Changing a minibinder against an SgcJ/EcaC family oxidoreductase

A leucine on one of the target's helices stands out at this site, ringed by aromatic and aliphatic side chains from the binder. The target is an SgcJ/EcaC family oxidoreductase from an Actinomycetes bacterium, possibly one domain of it, and the binder is a helical protein of 87 residues. All structures and binding changes here come from a computer model's assessment of predicted interfaces, with nothing measured.

Target: MVSPEQVQHVVDAYVAGTNAEERAAVLALFRPDAVWHDPVGQPPHVGHEGIGAFWDQVHALAERIELVPGDVIVAGNEAAMVFKIHTVVGGTSMEMDAVEIFEIGDDGRIVTLKAYWDMSRARTRPERG

Starting binder: MTKEELKKLYEEFVEHMPSFDDEEIKKLLEGVKENGSDETYEFYYELFESGKLDEEVRRQLAYIAFFIFFLSGGDPEEMLREFIKGV

Predicted structure:
Amino acid sequence: MVSPEQVQHVVDAYVAGTNAEERAAVLALFRPDAVWHDPVGQPPHVGHEGIGAFWDQVHALAERIELVPGDVIVAGNEAAMVFKIHTVVGGTSMEMDAVEIFEIGDDGRIVTLKAYWDMSRARTRPERG
Amino acid sequence: MTKEELKKLYEEFVEHMPSFDDEEIKKLLEGVKENGSDETYEFYYELFESGKLDEEVRRQLAYIAFFIFFLSGGDPEEMLREFIKGV
């Protein structure tokens, strides 16, 4: 069983790696057969190949992605993170509230990641105001 | 599809935005309303209605509409086909 400190570390590394656009570091947090539901309700991104493709596609469209963590609650081998996603697209900012649920395996890697967000709740603000 | 292919479709869509007439802009705005947020829709709709959708704002709308459509599970090639090859 992974420790709460190990679970917290994975969440922190996911946030830091995403914000620094470190593809390889973020991918390494996932098991090779991990499943990332983003958002929940659409076909998931499976394994390093599927997760990497999702990463590449989103970063091809977005100029910048920033995760702004709020509360992170660790329970057993899982964590729930409440956070905001700030995205710059075509010189315009979008911001969404989101929740991600992390399930961490015995090896300290992500087994499942589930992202809850809804585009109908997105807030849009032109960068030039 | 590869990120290069996706980015090319994205830029191609945005580059055709200046040629869109009012009906095509309305269609794009309806897509934003359907797949995005009311706040995003209302912001661009007010600019459209007031005649303030200049070329820069149109490009912003195109980028955002494409992004929203893609994240909603839409097919980028279908979107281009619908707007570029005539509706």
């Amino acid at each position: 069983m992974v420790s709460p400190e190990q679970v917290q570390h994975v969440v922190d590394a996911y946030v830091a790696g995403t914000n620094a656009e470190e593809r390889a570091a973020v991918l390494a947090l996932f098991r090779p057969d991990a499943v990332w539901h983003d958002p929940v309700g659409q076909p998931p991104h499976v394994g390093h190949e599927g997760i990497g493709a999702f990463w590449d596609q989103v970063h091809a469209l977005a100029e910048r992605i920033e995760l702004v963590p709020g509360d992170v609650i660790v329970a057993g081998n899982e964590a729930a993170m409440v956070f905001k996603i700030h995205t710059v697209v075509g010189g315009t900012s979008m911001e969404m509230d989101a929740v991600e649920i992390f399930e961490i395996g015995d090896d300290g890697r992500i087994v499942t990641l589930k992202a809850y967000w809804d585009m109908s709740r997105a807030r849009t603000r032109p960068e030039r105001g | 599809m590869t990120k290069e292919e996706l980015k090319k479709l994205y830029e191609e869509f945005v580059e055709h935005m200046p040629s869109f007439d009012d009906e095509e802009i309305k269609k794009l705005l309806e897509g934003v309303k359907e797949n995005g947020s009311d706040e995003t829709y209302e912001f661009y709709y007010e600019l459209f209605e007031s005649g303030k959708l200049d070329e820069e704002v149109r490009r912003q709308l195109a980028y955002i509409a494409f992004f929203i459509f893609f994240l909603s599970g839409g097919d980028p090639e279908e979107m281009l086909r619908e707007f570029i090859k005539g509706v």

Each round changes the current lead, at first the starting binder, and is compared with it.

1. Q: Binder L6, in helix 1, rests against target Q57 and that leucine, L61. What does L6V do? A: The predicted effect is negative. Valine reaches both residues, and binder Q60 gains a hydrogen bond to the target's E127 backbone, but the shorter side chain probably fills the space less well.

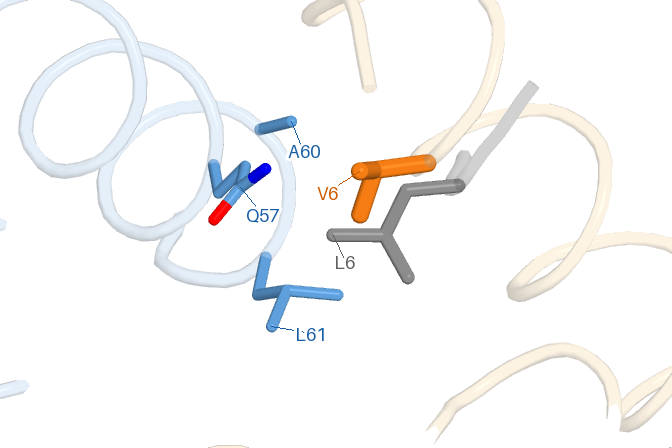
L6V beside target Q57, A60 and L61, with the old side chain gray, the new one orange and target residues blue. Throughout, dashed lines are the polar contacts of just the one model drawn; the text goes by what most predictions agree on, which may be fewer bonds.

2. Q: Binder D38, in helix 3, only grazes target S120. What about D38Y? A: The prediction is essentially unchanged, and the lead stays. Tyrosine also just brushes S120, so this position seems peripheral.

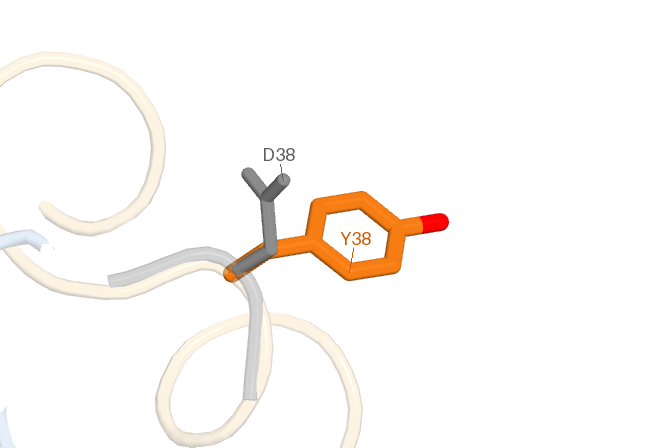
D38Y, with no target residue near enough to draw.

3. Q: Binder Y10 lies against target L61 and hydrogen-bonds to its backbone, while F67, in helix 4, covers target L61, T87, V89 and M94. How does Y10H/F67H fare? A: It comes out behind in the prediction. H10 keeps the packing without the bond, and H67 retains only V89 and M94. A smaller, polar ring may suit that greasy patch poorly, though neither change is tested alone.

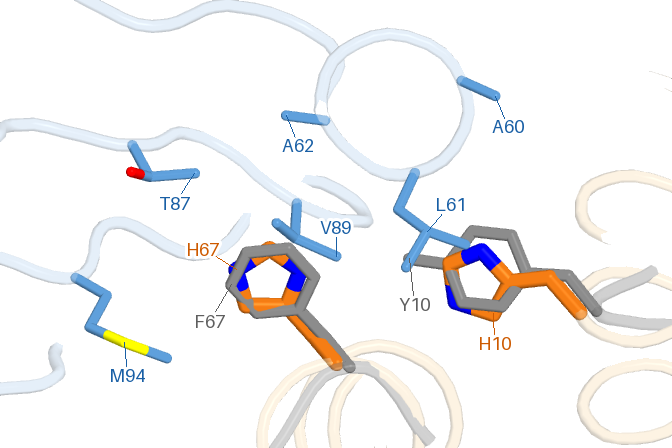
Y10H/F67H with target A60, L61, A62, T87, V89 and M94.

4. Q: Binder Y63, in helix 4, sits against G90 in a target loop. What follows from Y63I? A: The modelled interaction gets weaker. Isoleucine touches V89 as well as G90, and binder Y10 loses its bond to L61. A branched side chain may lie less snugly over glycine than a flat ring does.

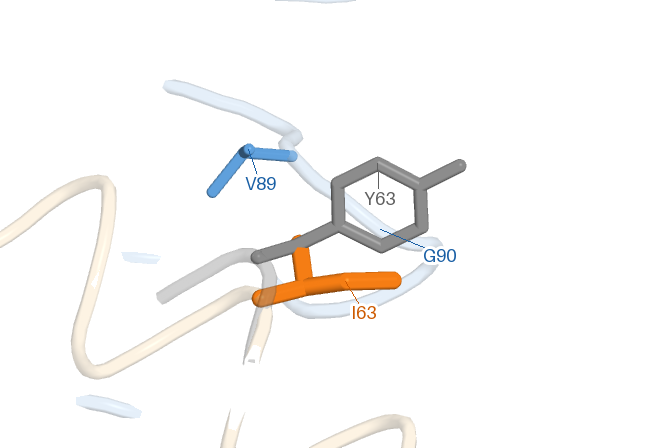
Y63I next to target V89 and G90.

5. Q: And if the ring over G90 grows, with Y63W? A: This is predicted to impair binding. Tryptophan reaches V89 and G90, the binder's G73 backbone bonds to target Q42, and the Y10 bond again disappears. Flatness alone is apparently insufficient, and tyrosine's particular size and shape may matter.

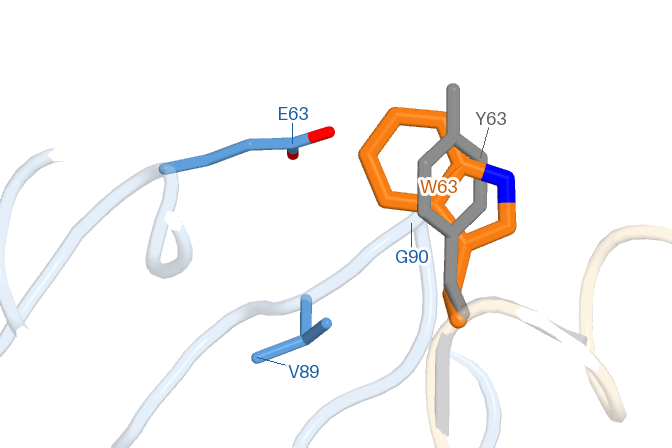
Y63W near target E63, V89 and G90.

6. Q: Binder L6 meets target Q57 and L61, and E39, in helix 3, leans on target R123. What comes of L6H/E39Q? A: The pair falls behind in the prediction. H6 keeps both neighbors, while Q39 trades R123 for packing on T124 and a bond to its backbone. Binder F70 reaches target V58, and binder M1 loses its backbone bond to Q57. Polarity beside L61 or the missing charge near R123 could be responsible.

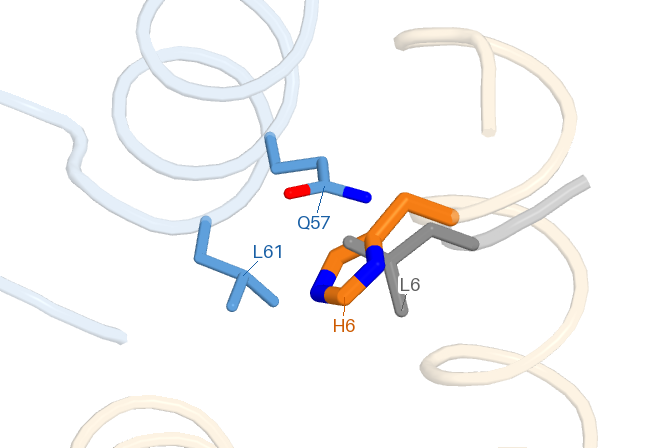
L6H with target Q57 and L61.

7. Q: Suppose L6 gives up its leucine beside Q57 and L61, and binder S72, which skims target Q42, becomes arginine. How does L6E/S72R do? A: The predicted effect is strongly negative. The model cannot place the binder reliably, so there are no new contacts to read. Burying a charge against L61 is a plausible cost, but the arginine may contribute too.

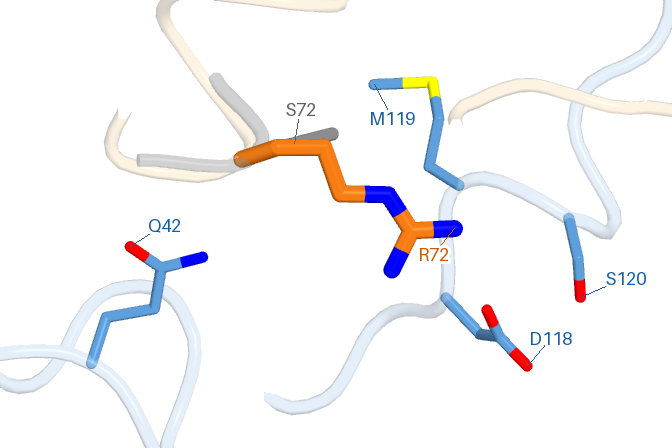
S72R with target Q42, D118, M119 and S120.

8. Q: Binder E39 rests on target R123, and Q60, in helix 4, lightly touches target G90, T92 and P126. What if both shorten, in E39D/Q60N? A: The modelled interaction gets stronger, and this becomes the current lead. D39 keeps R123 and adds a hydrogen bond to the T124 backbone, while N60 skims G90, G91 and T92. Gaining that bond while keeping an acid near arginine may help, although the credit cannot be divided between the changes.

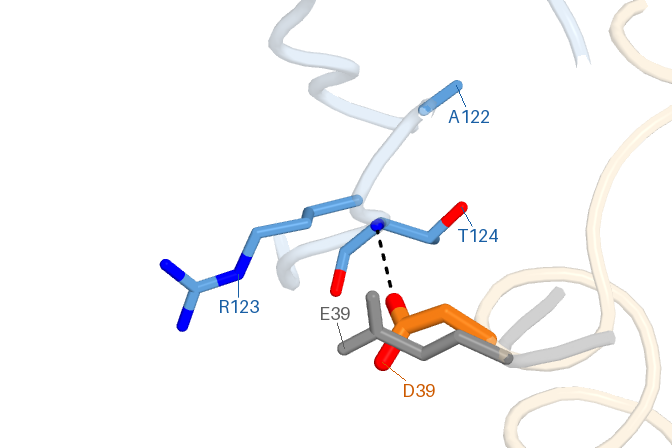
E39D alongside target A122, R123 and T124.

9. Q: In the current lead, binder Y44 in helix 3 hydrogen-bonds to target T92. What does Y44K bring? A: Predicted binding is greatly impaired. Lysine finds no lasting partner on the target, though binder K3 now touches target A60. The rigid ring probably holds its hydroxyl at T92 in a way a flexible chain cannot copy.

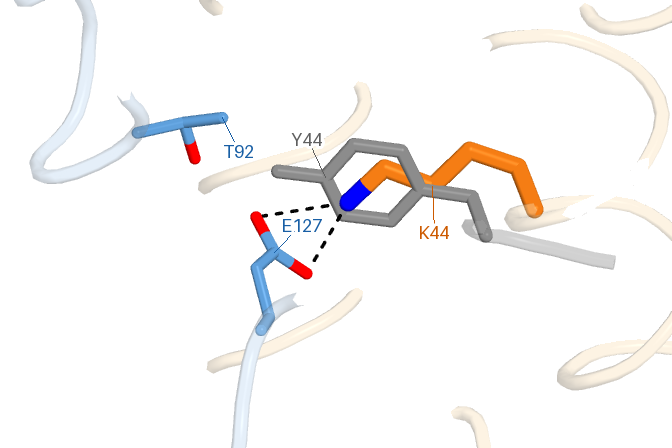
Y44K with target T92 and E127.

10. Q: Binder F67 spans target L61, T87, V89 and M94. What happens with F67E? A: It comes out far behind in the prediction, with no trustworthy placement of the binder. A carboxylate would have to shed water on a largely nonpolar surface with nothing to balance its charge, which likely explains the result.

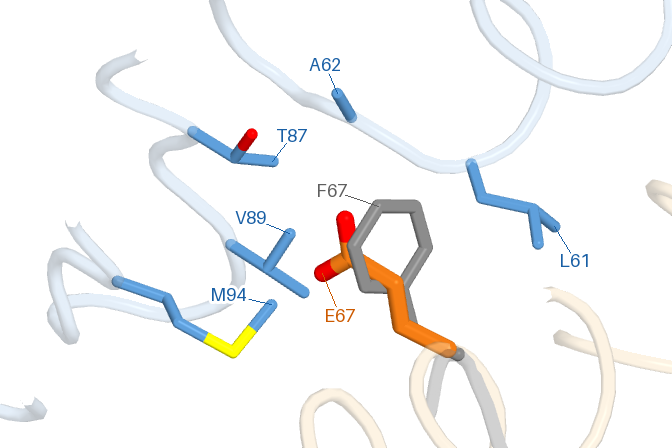
F67E among target L61, A62, T87, V89 and M94.

11. Q: Next door, binder F66 contacts only target L61. How does F66R turn out? A: The modelled interaction gets much weaker. Arginine still lies against L61, but the interface shifts. Binder L6, N60 and F67 gain contacts with target A60, G90 and A62 respectively, while M1 lets go of Q57 and Y63 of V89, which it touches in the lead. The phenyl ring may help seat the binder around L61.

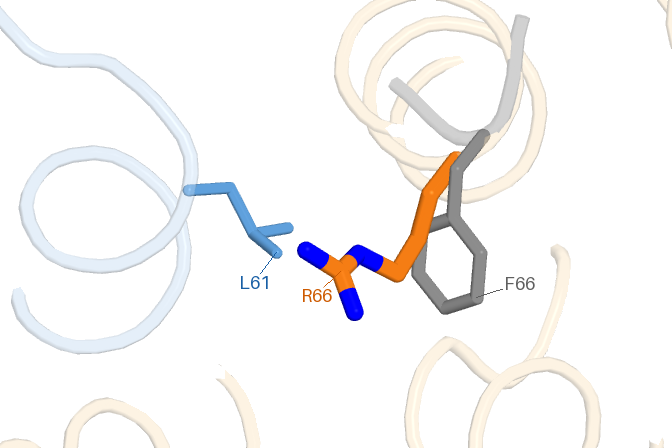
F66R beside target L61.

12. Q: Binder Y44 bonds to target T92, and F67 covers the patch from L61 to M94. Where does Y44Q/F67W land? A: Its predicted effect is negative. Q44 makes no steady contact, whereas W67 keeps the whole patch and adds target V58 and A62. Given round 9, losing Y44 is a likely cost, leaving tryptophan's own effect unknown.

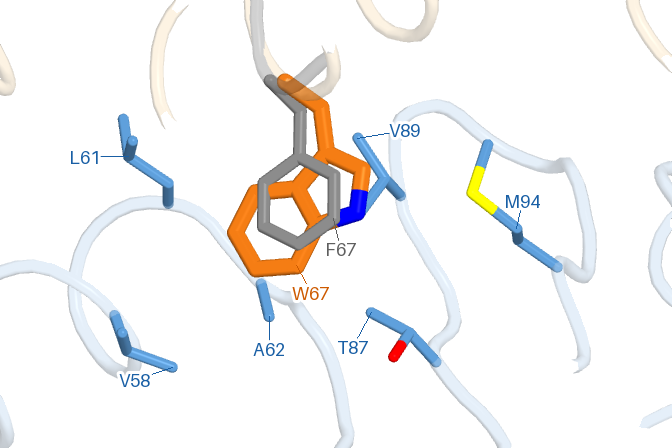
F67W with target V58, L61, A62, T87, V89 and M94.

13. Q: What if F66, against target L61, takes a different ring through F66H? A: The prediction puts it far behind. Histidine has no stable hold on the target. Binder L6 and K7 reach target A60 and F70 reaches target F54, but the M1 and Y10 bonds vanish, as does the D39 contact with R123. Together with arginine, this suggests position 66 needs nonpolar bulk.

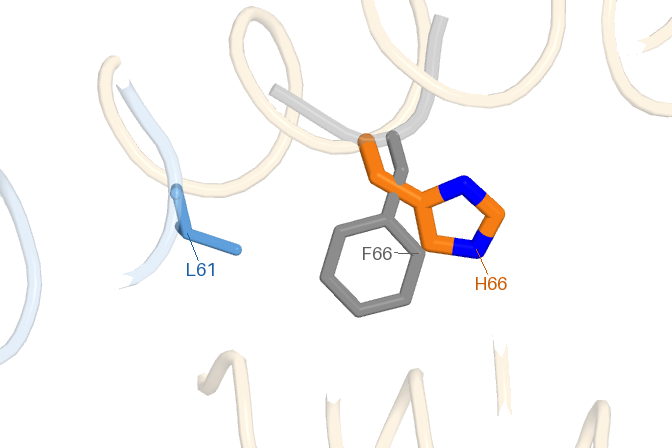
F66H next to target L61.

14. Q: Binder M1 bonds through its backbone to target Q57, and G73, in a loop after helix 4, grazes target Q42. What does M1N/G73S do? A: It is predicted to impair binding sharply. N1 has no steady contact, S73 still grazes Q42, and binder F70 picks up target V58. These small shifts hardly explain so large a drop, and either change could be the cause.

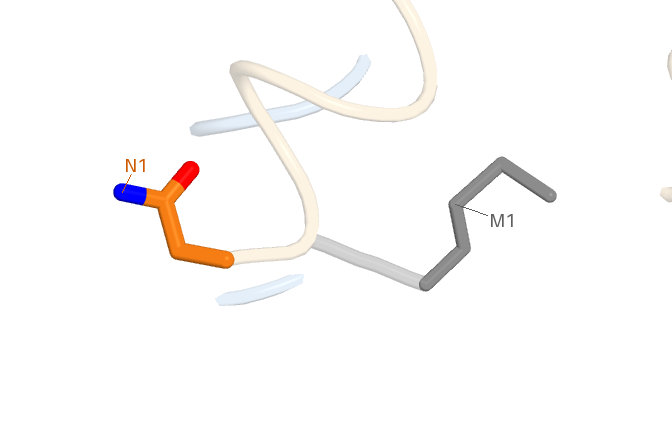
M1N with the earlier binder overlaid on the new pose, and no target residue close enough to draw.

15. Q: Binder Y10 packs and bonds at target L61, and T40, in helix 3, does both at target T124. How does Y10V/T40W fare? A: The predicted effect is large and negative. V10 scarcely reaches L61, while W40 keeps T124 and spreads onto T92 and M94. Binder K3 and K7 meet A60, but D39, Y63 and I68 lose target R123, V89 and M119 respectively. The bulky tryptophan may pry its neighbors away, though the pair does not isolate it.

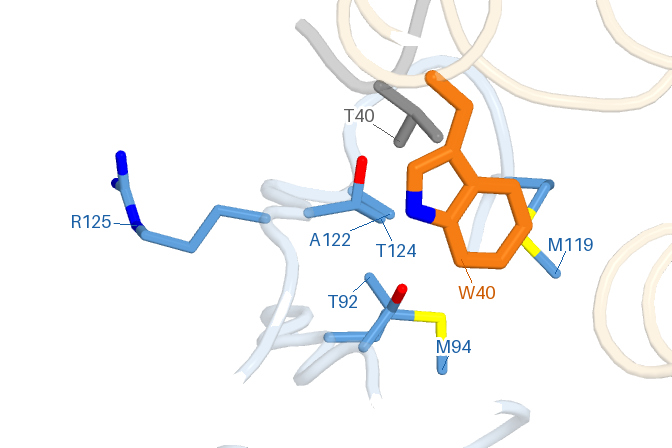
T40W with target T92, M94, M119, A122, T124 and R125.

16. Q: What does adding a hydroxyl, F67Y, do on the patch of L61, T87, V89 and M94? A: The modelled interaction holds about level, so the lead stays. Tyrosine keeps the same partners, suggesting that the six-membered ring does the work and the hydroxyl is tolerated.

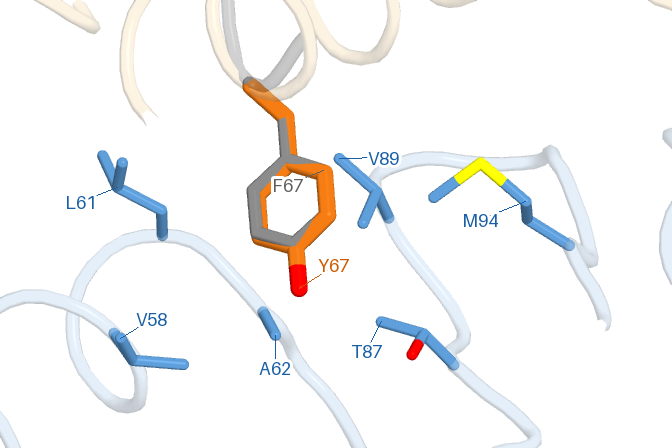
F67Y among target V58, L61, A62, T87, V89 and M94.

17. Q: Binder G36, ending helix 2, skims target M119 and S120. S37, in the following loop, touches target S120 and A122 and bonds to the A122 backbone. What about G36N/S37H? A: The modelled interaction weakens. N36 touches S120 and bonds to it backbone to backbone, H37 lies on M94, M119 and A122 without serine's bond, and binder F67 gains A62. This turn may prefer small residues, though which change matters is unresolved.

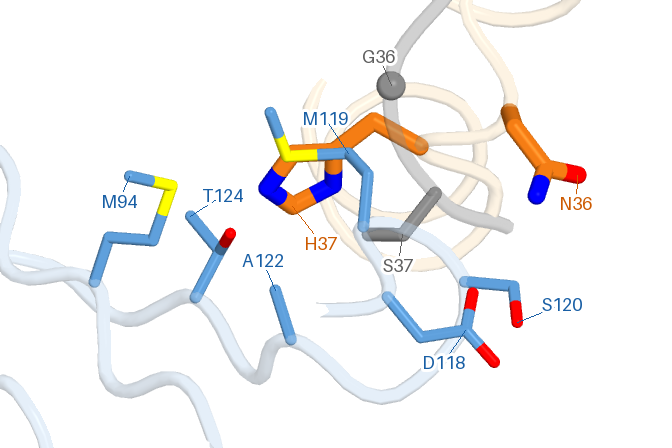
G36N/S37H with target M94, D118, M119, S120, A122 and T124.

18. Q: Binder Y10, in helix 1, lies on target L61 and bonds to its backbone. What is the effect of Y10S? A: It is predicted to improve binding and becomes the current lead. Serine hardly touches L61, and binder K7 now rests on target A60. Removing the ring may let helix 1 settle differently, but K7 also meets A60 in rounds 13 and 15, so the contacts do not fully explain the gain. The tyrosine's bond appears dispensable, which cautions against blaming it for earlier losses.

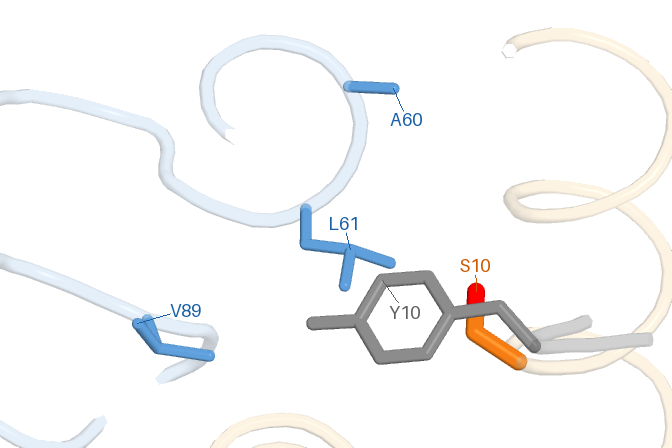
Y10S near target A60, L61 and V89.

The best design carries Y10S/E39D/Q60N and comes out far ahead of the start in the prediction, with a confidently modelled interface. In it, binder K7 and N60 hydrogen-bond to the backbones of target A60 and G91 respectively.

Final binder: MTKEELKKLSEEFVEHMPSFDDEEIKKLLEGVKENGSDDTYEFYYELFESGKLDEEVRRNLAYIAFFIFFLSGGDPEEMLREFIKGV

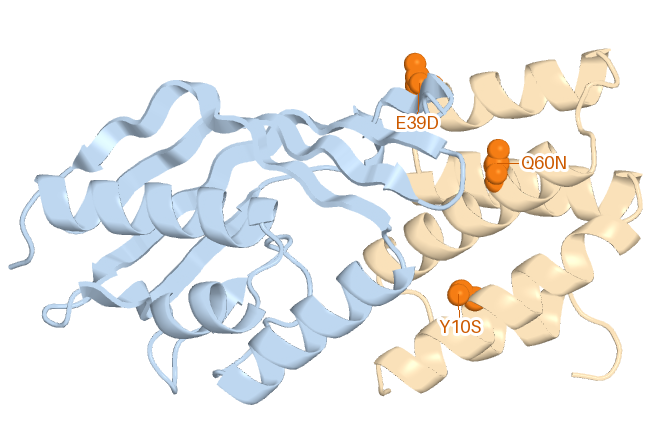
The final complex, target pale blue and binder pale orange, with side chains that differ from the start as orange spheres.

What does this target want? The predictions favor nonpolar cover around target L61, T87, V89 and M94: phenylalanine at binder position 66, phenylalanine or tyrosine at 67, and leucine at 6, with tyrosine at 63 over G90. Binder I64, I68, F70 and L71 extend that cover, but go untested. Around the edge, the predictions favor Y44 bonding to target T92, serine over tyrosine at 10, and D39 near R123 and T124, together with N60. On the evidence of paired changes only, they also favor keeping M1 and G73, and small residues at 36, 37 and 40. They disfavor charge at 66 or 67, histidine at 66 and lysine at 44, and they give no reason to chase extra contacts at the expense of existing ones.